The target was a bacterial thioredoxin: MATVEITDATFEKTVSNNGIVLVDFWATWCPPCKMFGPVFEASSDKNDDIVHAKIDTDANPGISAAAQVTSIPTLMAFRDGVLVFRQAGALPAKGLAEVVEAVRGLDMEAVKKDLAAQQN

The starting design was a 93-residue minibinder: MSKFFKELLEKFKKIVRYAVEKGEDPSLLRKIFKIVYLLAKKRGYTVLERWELIYWFYINLYDEVEENKKWKKELLKVYSEYDEKGYKLYKAQ

In silico complex, binder last:
């Protein structure tokens, strides 16, 4: 499965309407982003049940600011619409695979319970 | 990456491997990245070139620490700080 480009307008719909979504915040001039791109693409081919979304931070400053992205690349993972992982910096392929497996293994009832407790 | 930094990387990989095996403090990584960054700056590397060089050190040192959670956590933390520095300096230009 190929990666999908998302924007300020499509970000929330993408992360809310899919089970697991990985988001790569990037820019064309960013050297480590260029190195991470192929790693992210390979992950999308191996995990076609996971949406691999890319967002160009120069073209989409709104969501980058709202998500408090202060460096690129930044990887975020959403499961059931909940932000469950964020990591600044490019991960090697093994690191990304570990994130994918960790997100797949989450107890989402526990995660949602903890999130509800924080909001109250 | 220049021959100078390729050789420096190989030396730092050995040093890190030994330090991990001996259970030394992972703060060594912060010193390594500071040295690499300052040497690159003195040798005339641009902001983007220093940022790219820092990435190469990060990815190659990752192999040496990947089986040690404490060292891996510190490597990611130090790299993230330099990654953010590269981003901010580039945007300021």
């Amino acid at each position: 499965m190929a990666t999908v480009e998302i924007t300020d307008a499509t970000f929330e719909k993408t992360v809310s309407n899919n089970g697991i979504v990985l988001v790569d915040f990037w820019a064309t001039w960013c050297p480590p982003c260029k190195m991470f791109g192929p790693v992210f693409e390979a992950s999308s081919d191996k995990n076609d049940d996971i949406v691999h979304a890319k967002i160009d931070t120069d073209a989409n400053p709104g969501i980058s600011a709202a998500a408090q992205v202060t460096s690129i690349p930044t990887l975020m993972a959403f499961r059931d619409g909940v932000l469950v992982f964020r990591q600044a910096g490019a991960l090697p392929a093994k690191g990304l695979a570990e994130v994918v497996e960790a997100v797949r293994g989450l107890d989402m009832e526990a995660v949602k319970k903890d999130l509800a407790a924080q909001q109250n | 990456m220049s021959k100078f930094f390729k050789e420096l990387l190989e030396k730092f990989k050995k040093i890190v491997r030994y330090a991990v095996e001996k259970g030394e403090d992972p703060s060594l990584l912060r010193k390594i990245f500071k040295i690499v960054y300052l040497l690159a700056k003195k040798r005339g590397y641009t902001v983007l070139e220093r940022w790219e060089l820092i990435y190469w050190f990060y990815i190659n040192l990752y192999d040496e620490v990947e089986e040690n959670k404490k060292w891996k956590k510190e490597l990611l933390k130090v790299y993230s700080e330099y990654d953010e520095k590269g981003y901010k300096l580039y945007k300021a230009q």

The site ran from the target's W29, C30, P31, P32 and M35, across the loop from T70 to P73 and the stretch from A88 to P92, to a helix bearing K94, G95 and E98. Much of this surface was nonpolar, with accessible backbone in the loops and charged side chains at one end. The binder met it mainly with helices 3 and 4. Every structure and binding effect described here was predicted by computation, and none was measured. Each round was compared with the reference, meaning the best design up to that point.

## Round 1: E66F

The prediction for E66F gave its effect on binding as favorable. In the loop between binder helices 3 and 4, E66 had formed a salt bridge with target K94, whereas the phenylalanine lay against both K94 and E98. Lysine and glutamate have nonpolar stems beneath their charged tips, and covering these was probably worth more than the ion pair. The edit was kept.

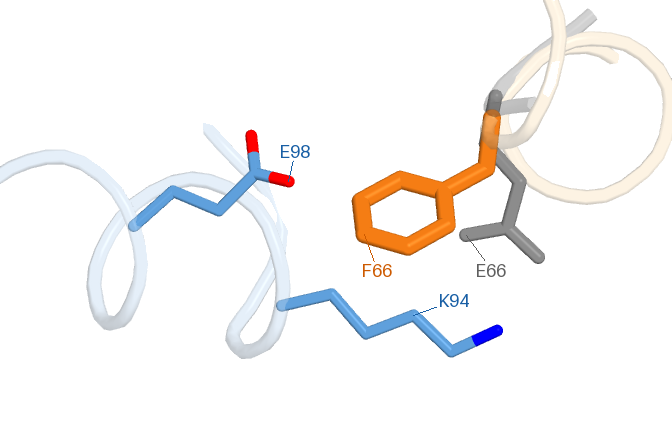
E66F beside target K94 and E98, with the old side chain gray, the new one orange and target residues blue. In every panel, a dashed line is a polar contact in that particular model; the text follows the consensus of the predictions, so the two can differ.

## Round 2: D83N

D83N, placed in the reference, seemed strongly favorable to predicted binding. On binder helix 4, the aspartate had only grazed target P32, S71, I72, P73 and G89, while the asparagine hydrogen-bonded to the backbone of I72. A small neutral amide, able to donate as well as accept, presumably suited this spot better than a carboxylate that is costly to strip of water. N83 joined F66 in the reference.

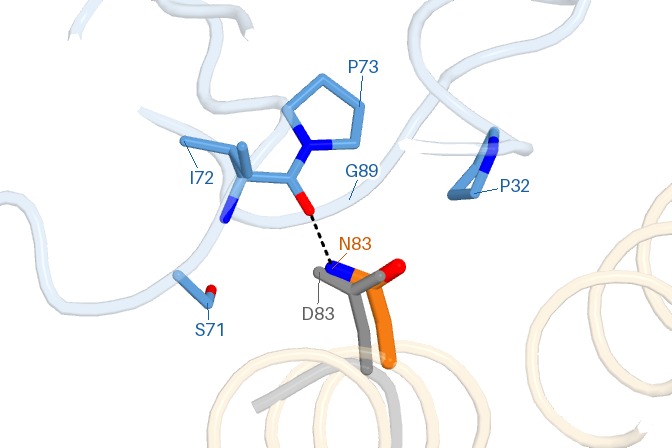
D83N among target P32, S71, I72, P73 and G89.

## Round 3: Y62I and F66V

With Y62I and F66V installed, the design was predicted to be a far inferior binder. I62, on helix 3, still met target P92, but V66 lost the phenylalanine's hold on target K94 and E98. Binder Y58 also left target A90, and binder D63 lost its salt bridge to K94. New contacts from binder L76 to target Q87 and from binder Y79 to the A90 backbone evidently did not compensate. Neither edit could be blamed alone, and both were dropped.

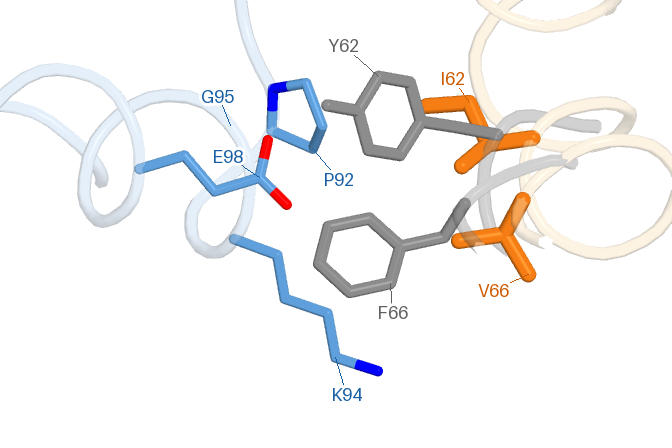
Y62I and F66V with target P92, K94, G95 and E98.

## Round 4: Y55H

The computed effect of Y55H on binding was negative. The tyrosine on helix 3 had rested against target P32, M35 and A90. Histidine kept only the first two, and binder W56 came away from M35. The contacts did not settle whether these losses mattered or the polar imidazole simply suited its greasy neighbors poorly. The reference stood.

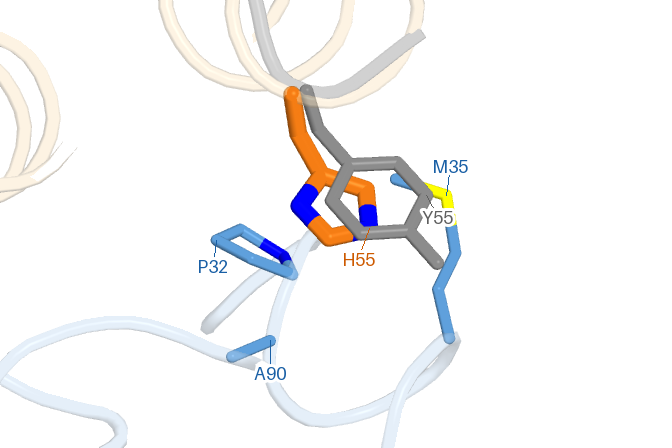
Y55H with target P32, M35 and A90.

## Round 5: L48M and Y62R

With L48M and Y62R, predicted binding went down sharply. In the reference, these helix 3 residues each covered a target proline, L48 on P31 and Y62 on P92. The variant could not be placed reliably on the target, so its contacts were unknown. Replacing a ring against proline with a flexible, charged side chain was a plausible cost, but the edits were not separated. Neither was kept.

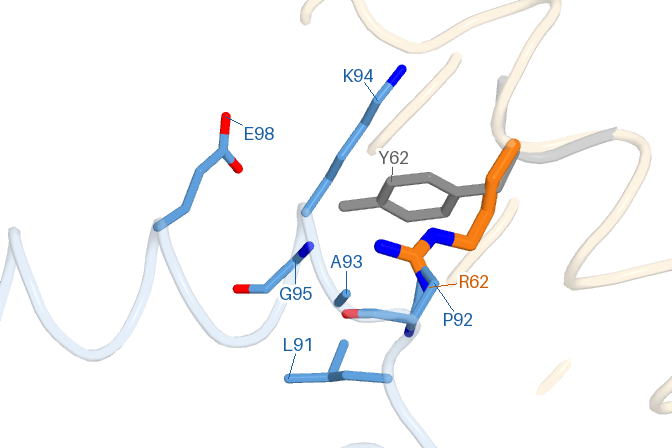
Y62R, with the variant laid onto the reference pose, near target L91, P92, K94 and E98.

## Round 6: Y90W

When Y90W was introduced, the model showed looser binding. Both the old and the new ring on helix 4 leaned on target W29, so the contacts did not explain the difference. The larger indole may have fitted less comfortably beside another tryptophan. Y90 stayed.

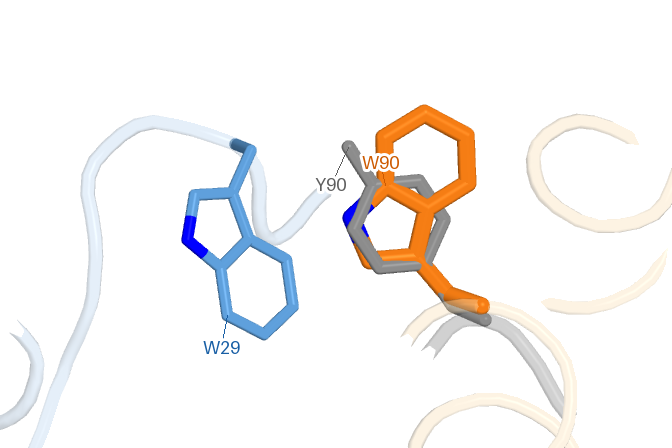
Y90W beside target W29.

## Round 7: Y87T

The prediction for Y87T was strongly unfavorable to binding. From helix 4, the tyrosine had spanned target W29, T70, S71 and I72, tying two loops together. Threonine touched S71 and hydrogen-bonded to the I72 backbone, while binder N83 and E84 gained hydrogen bonds to target S71 and T70, respectively. These polar contacts apparently could not replace a broad ring reaching W29, and the edit was dropped.

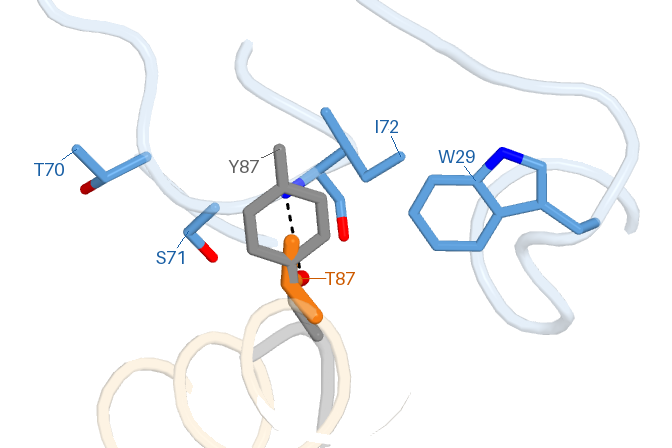
Y87T with target W29, T70, S71 and I72.

## Round 8: Y58R and F66H

Placed together in the reference, Y58R and F66H appeared highly unfavorable to modelled binding. Y58, on helix 3, had lain against target A90 and P92 and hydrogen-bonded to the A90 backbone, while binder F66 covered target K94 and E98. No trustworthy arrangement of the complex emerged for the variant. Both edits made packing residues more polar, which may have been the trouble, and neither was carried forward.

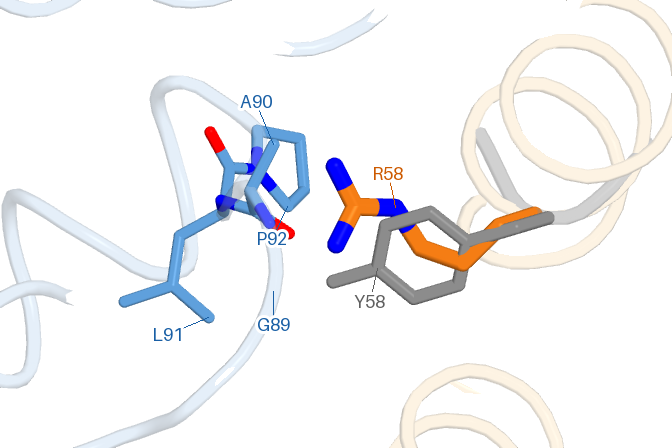
Y58R, with the variant laid onto the reference pose, near target G89, A90, L91 and P92.

## Round 9: W51Q and F66Y

Carrying W51Q and F66Y, the design was expected to be a much poorer binder. W51, on helix 3, had covered target W29, C30, P31 and P32, whereas glutamine merely brushed P32. Binder E52 and W56 lost target M35, and binder K91 lost target W29, although binder L48 gained it. In the binder loop, Y66 preserved the packing on target K94 and E98 and added a hydrogen bond to E98. The missing indole was thus the likelier cause, though it was not tested alone. Both edits were discarded.

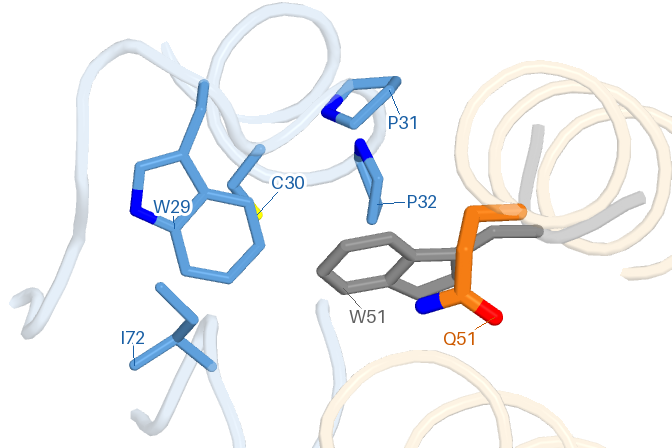
W51Q with target W29, C30, P31, P32 and I72.

## Round 10: L48V and Y55W

The predicted effect of L48V with Y55W was negative. On helix 3, the shorter valine scarcely reached target P31, where leucine had sat firmly. Tryptophan kept the tyrosine's contacts with target P32 and M35 but not with A90, so its extra bulk bought no new partner. The cost could not be assigned to either edit, and the reference was unchanged.

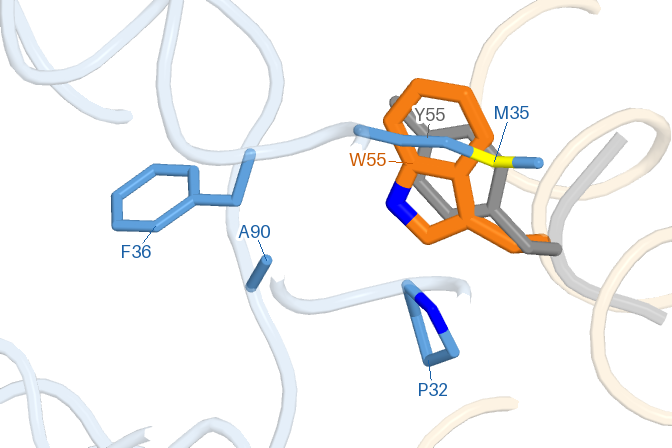
Y55W with target P32, M35, F36 and A90.

## Round 11: D63F

With D63F, computed binding fell steeply. The aspartate on helix 3 had paired with target K94, and the phenylalanine found no lasting contact. A salt bridge appeared elsewhere, between binder K91 and target D58. The likely reading was that position 63 served the lysine's charged tip, so a ring there sacrificed an ion pair and covered nothing. D63 was retained.

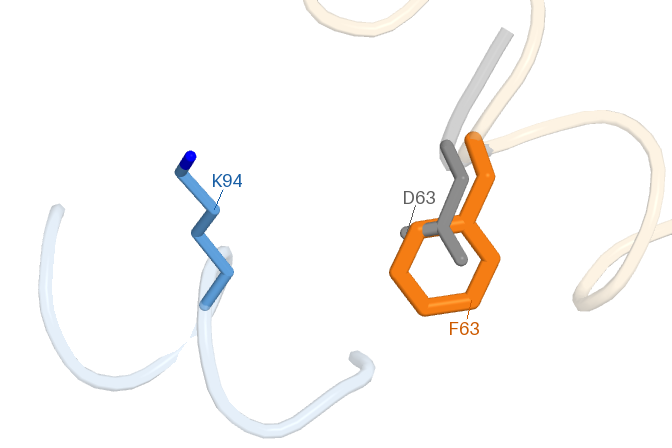
D63F beside target K94.

## Round 12: Y55T and Y58F

Introducing Y55T and Y58F gave tighter predicted binding. On helix 3, T55 still met target P32 and M35, and F58 still met target P92, but both lost target A90, including the hydrogen bond from the Y58 hydroxyl. Binder I59 took over from binder W56 against M35. The contacts alone did not explain the gain, though the smaller side chains may together have let the helix settle better. Both edits entered the reference.

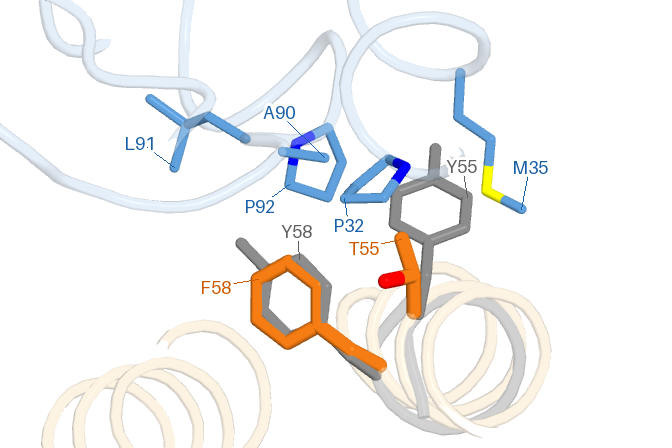
Y55T and Y58F with target P32, M35, A90, L91 and P92.

## Round 13: F66W and Y87R

The calculation for F66W with Y87R put their effect on binding as very unfavorable. In the binder loop, W66 kept target K94 but lost E98. On helix 4, R87 lay along target T70 and S71 and hydrogen-bonded to the T70 backbone, but gave up W29 and I72. Binder E84 also left S71. Hydrogen bonds gained from binder Y62 to E98 and from binder N83 to S71 seemingly did not repay the packing lost at both edited positions. Neither edit was kept.

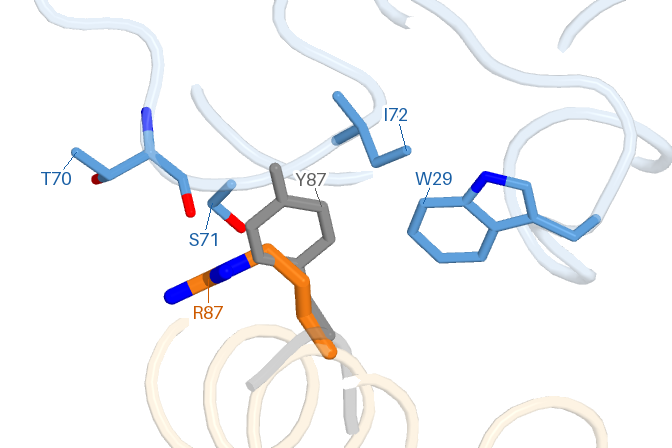
Y87R with target W29, T70, S71 and I72.

## Round 14: L48E and S80A

L48E and S80A, placed in the reference, seemed favorable to computed binding. E48, on helix 3, only skimmed target P31, which leucine had covered, and position 80, on helix 4, made glancing contact with target A88 both before and after. Elsewhere, binder W56 replaced binder E52 against target M35, binder F58 reached target L91, and binder Y79 hydrogen-bonded to the backbone of target A90. The benefit therefore looked indirect, perhaps a small reseating of the helices, and could not be credited to one edit. Both were carried forward.

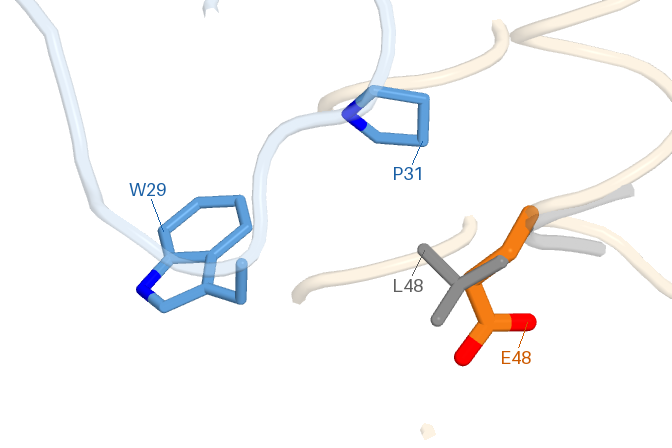
L48E near target W29 and P31.

## Round 15: Y87I and Y90F

With Y87I and Y90F installed, the design was modelled as an inferior binder. On helix 4, I87 held target S71 and I72 but no longer reached W29 or T70, while F90 stayed against W29. Binder N83 gained a hydrogen bond to S71, but binder F58 lost target L91 and binder Y79 lost target A90. Nonpolar character without the tyrosine's reach was probably insufficient at 87, although Y90F may have contributed. The pair was dropped.

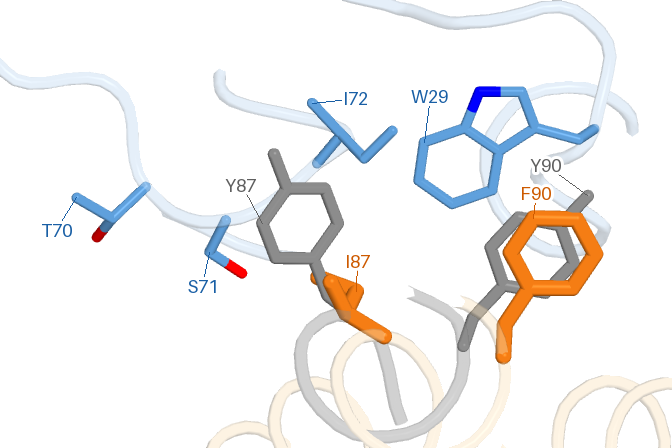
Y87I and Y90F with target W29, T70, S71 and I72.

## Round 16: N83H

The modelled effect of N83H on binding was negative. Like the asparagine on helix 4, histidine hydrogen-bonded to the backbone of target I72 and touched target G89. Farther away, binder F58, Y79 and K91 lost packing against target L91, A90 and W29, respectively, while binder E52 and D63 gained it against target M35 and K94. The bulkier ring may have preserved its hydrogen bond by nudging the rest of the interface. N83 stayed.

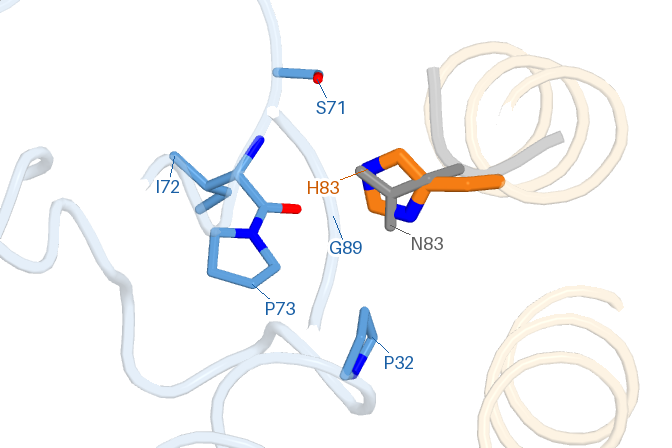
N83H among target P32, S71, I72, P73 and G89.

## Round 17: G86L

With G86L, predicted binding stayed about where it was. Neither glycine nor leucine at this helix 4 position made a persistent contact with the target, which probably explained the indifference. Binder F58 and N83 lost their packing on target L91 and G89, respectively, at no evident cost. The edit was not adopted.

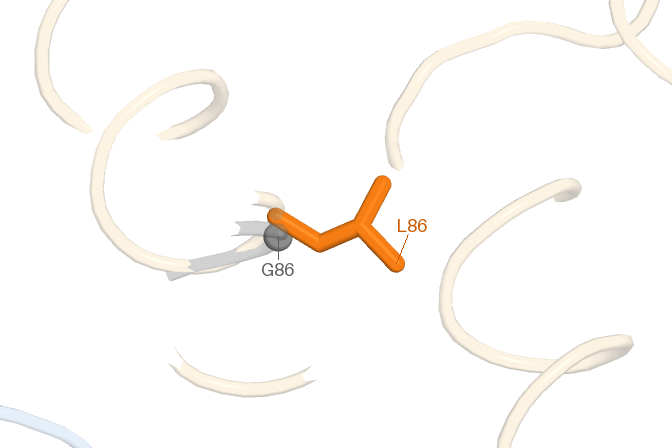
G86L, with no target residue close enough to be drawn.

## The best design and what the target favored

The best design overall came from round 14: MSKFFKELLEKFKKIVRYAVEKGEDPSLLRKIFKIVYLLAKKRGYTVEERWELITWFFINLYDEVFENKKWKKELLKVYAEYNEKGYKLYKAQ

It carried L48E, Y55T, Y58F, E66F, S80A and D83N. Its interface was modelled with confidence, and it was predicted to bind far better than the start.

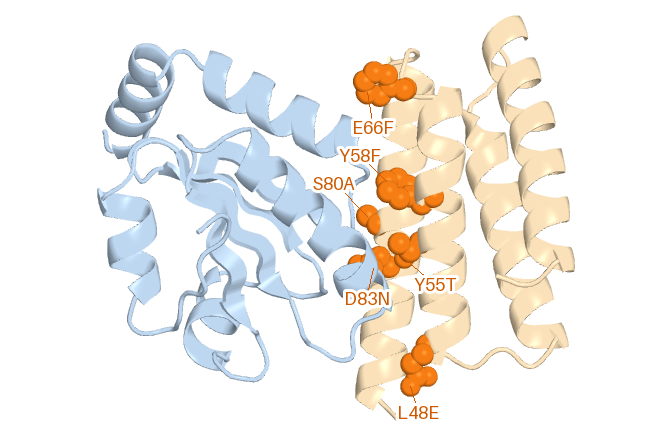
The whole final complex, with the target pale blue, the binder pale orange and side chains that differ from the start as orange spheres.

The predictions favored broad aromatic cover around target W29, with binder W51 over the W29 to P32 segment, binder Y87 bridging to the target's T70 to I72 loop, and tyrosine in preference to tryptophan at binder position 90. Against the backbone of target I72, they favored a small neutral hydrogen-bonding partner at binder position 83, where asparagine outdid both aspartate and histidine.

Along binder helix 3, the preferred combination was a compact T55 against target P32 and M35, with F58 and Y62 over target P92. Target K94 was best served by binder D63 for its charge and binder F66 for its stem. Binder E48 and A80 were favored as a pair, despite little direct contact.

The predictions argued against shrinking or charging the rings at binder positions 51, 62 and 87, though only 87 was edited alone, and against histidine at 55 or a ring in place of the acid at 63. On this surface, variants that gained hydrogen bonds while giving up broad aromatic packing were consistently predicted to bind less well.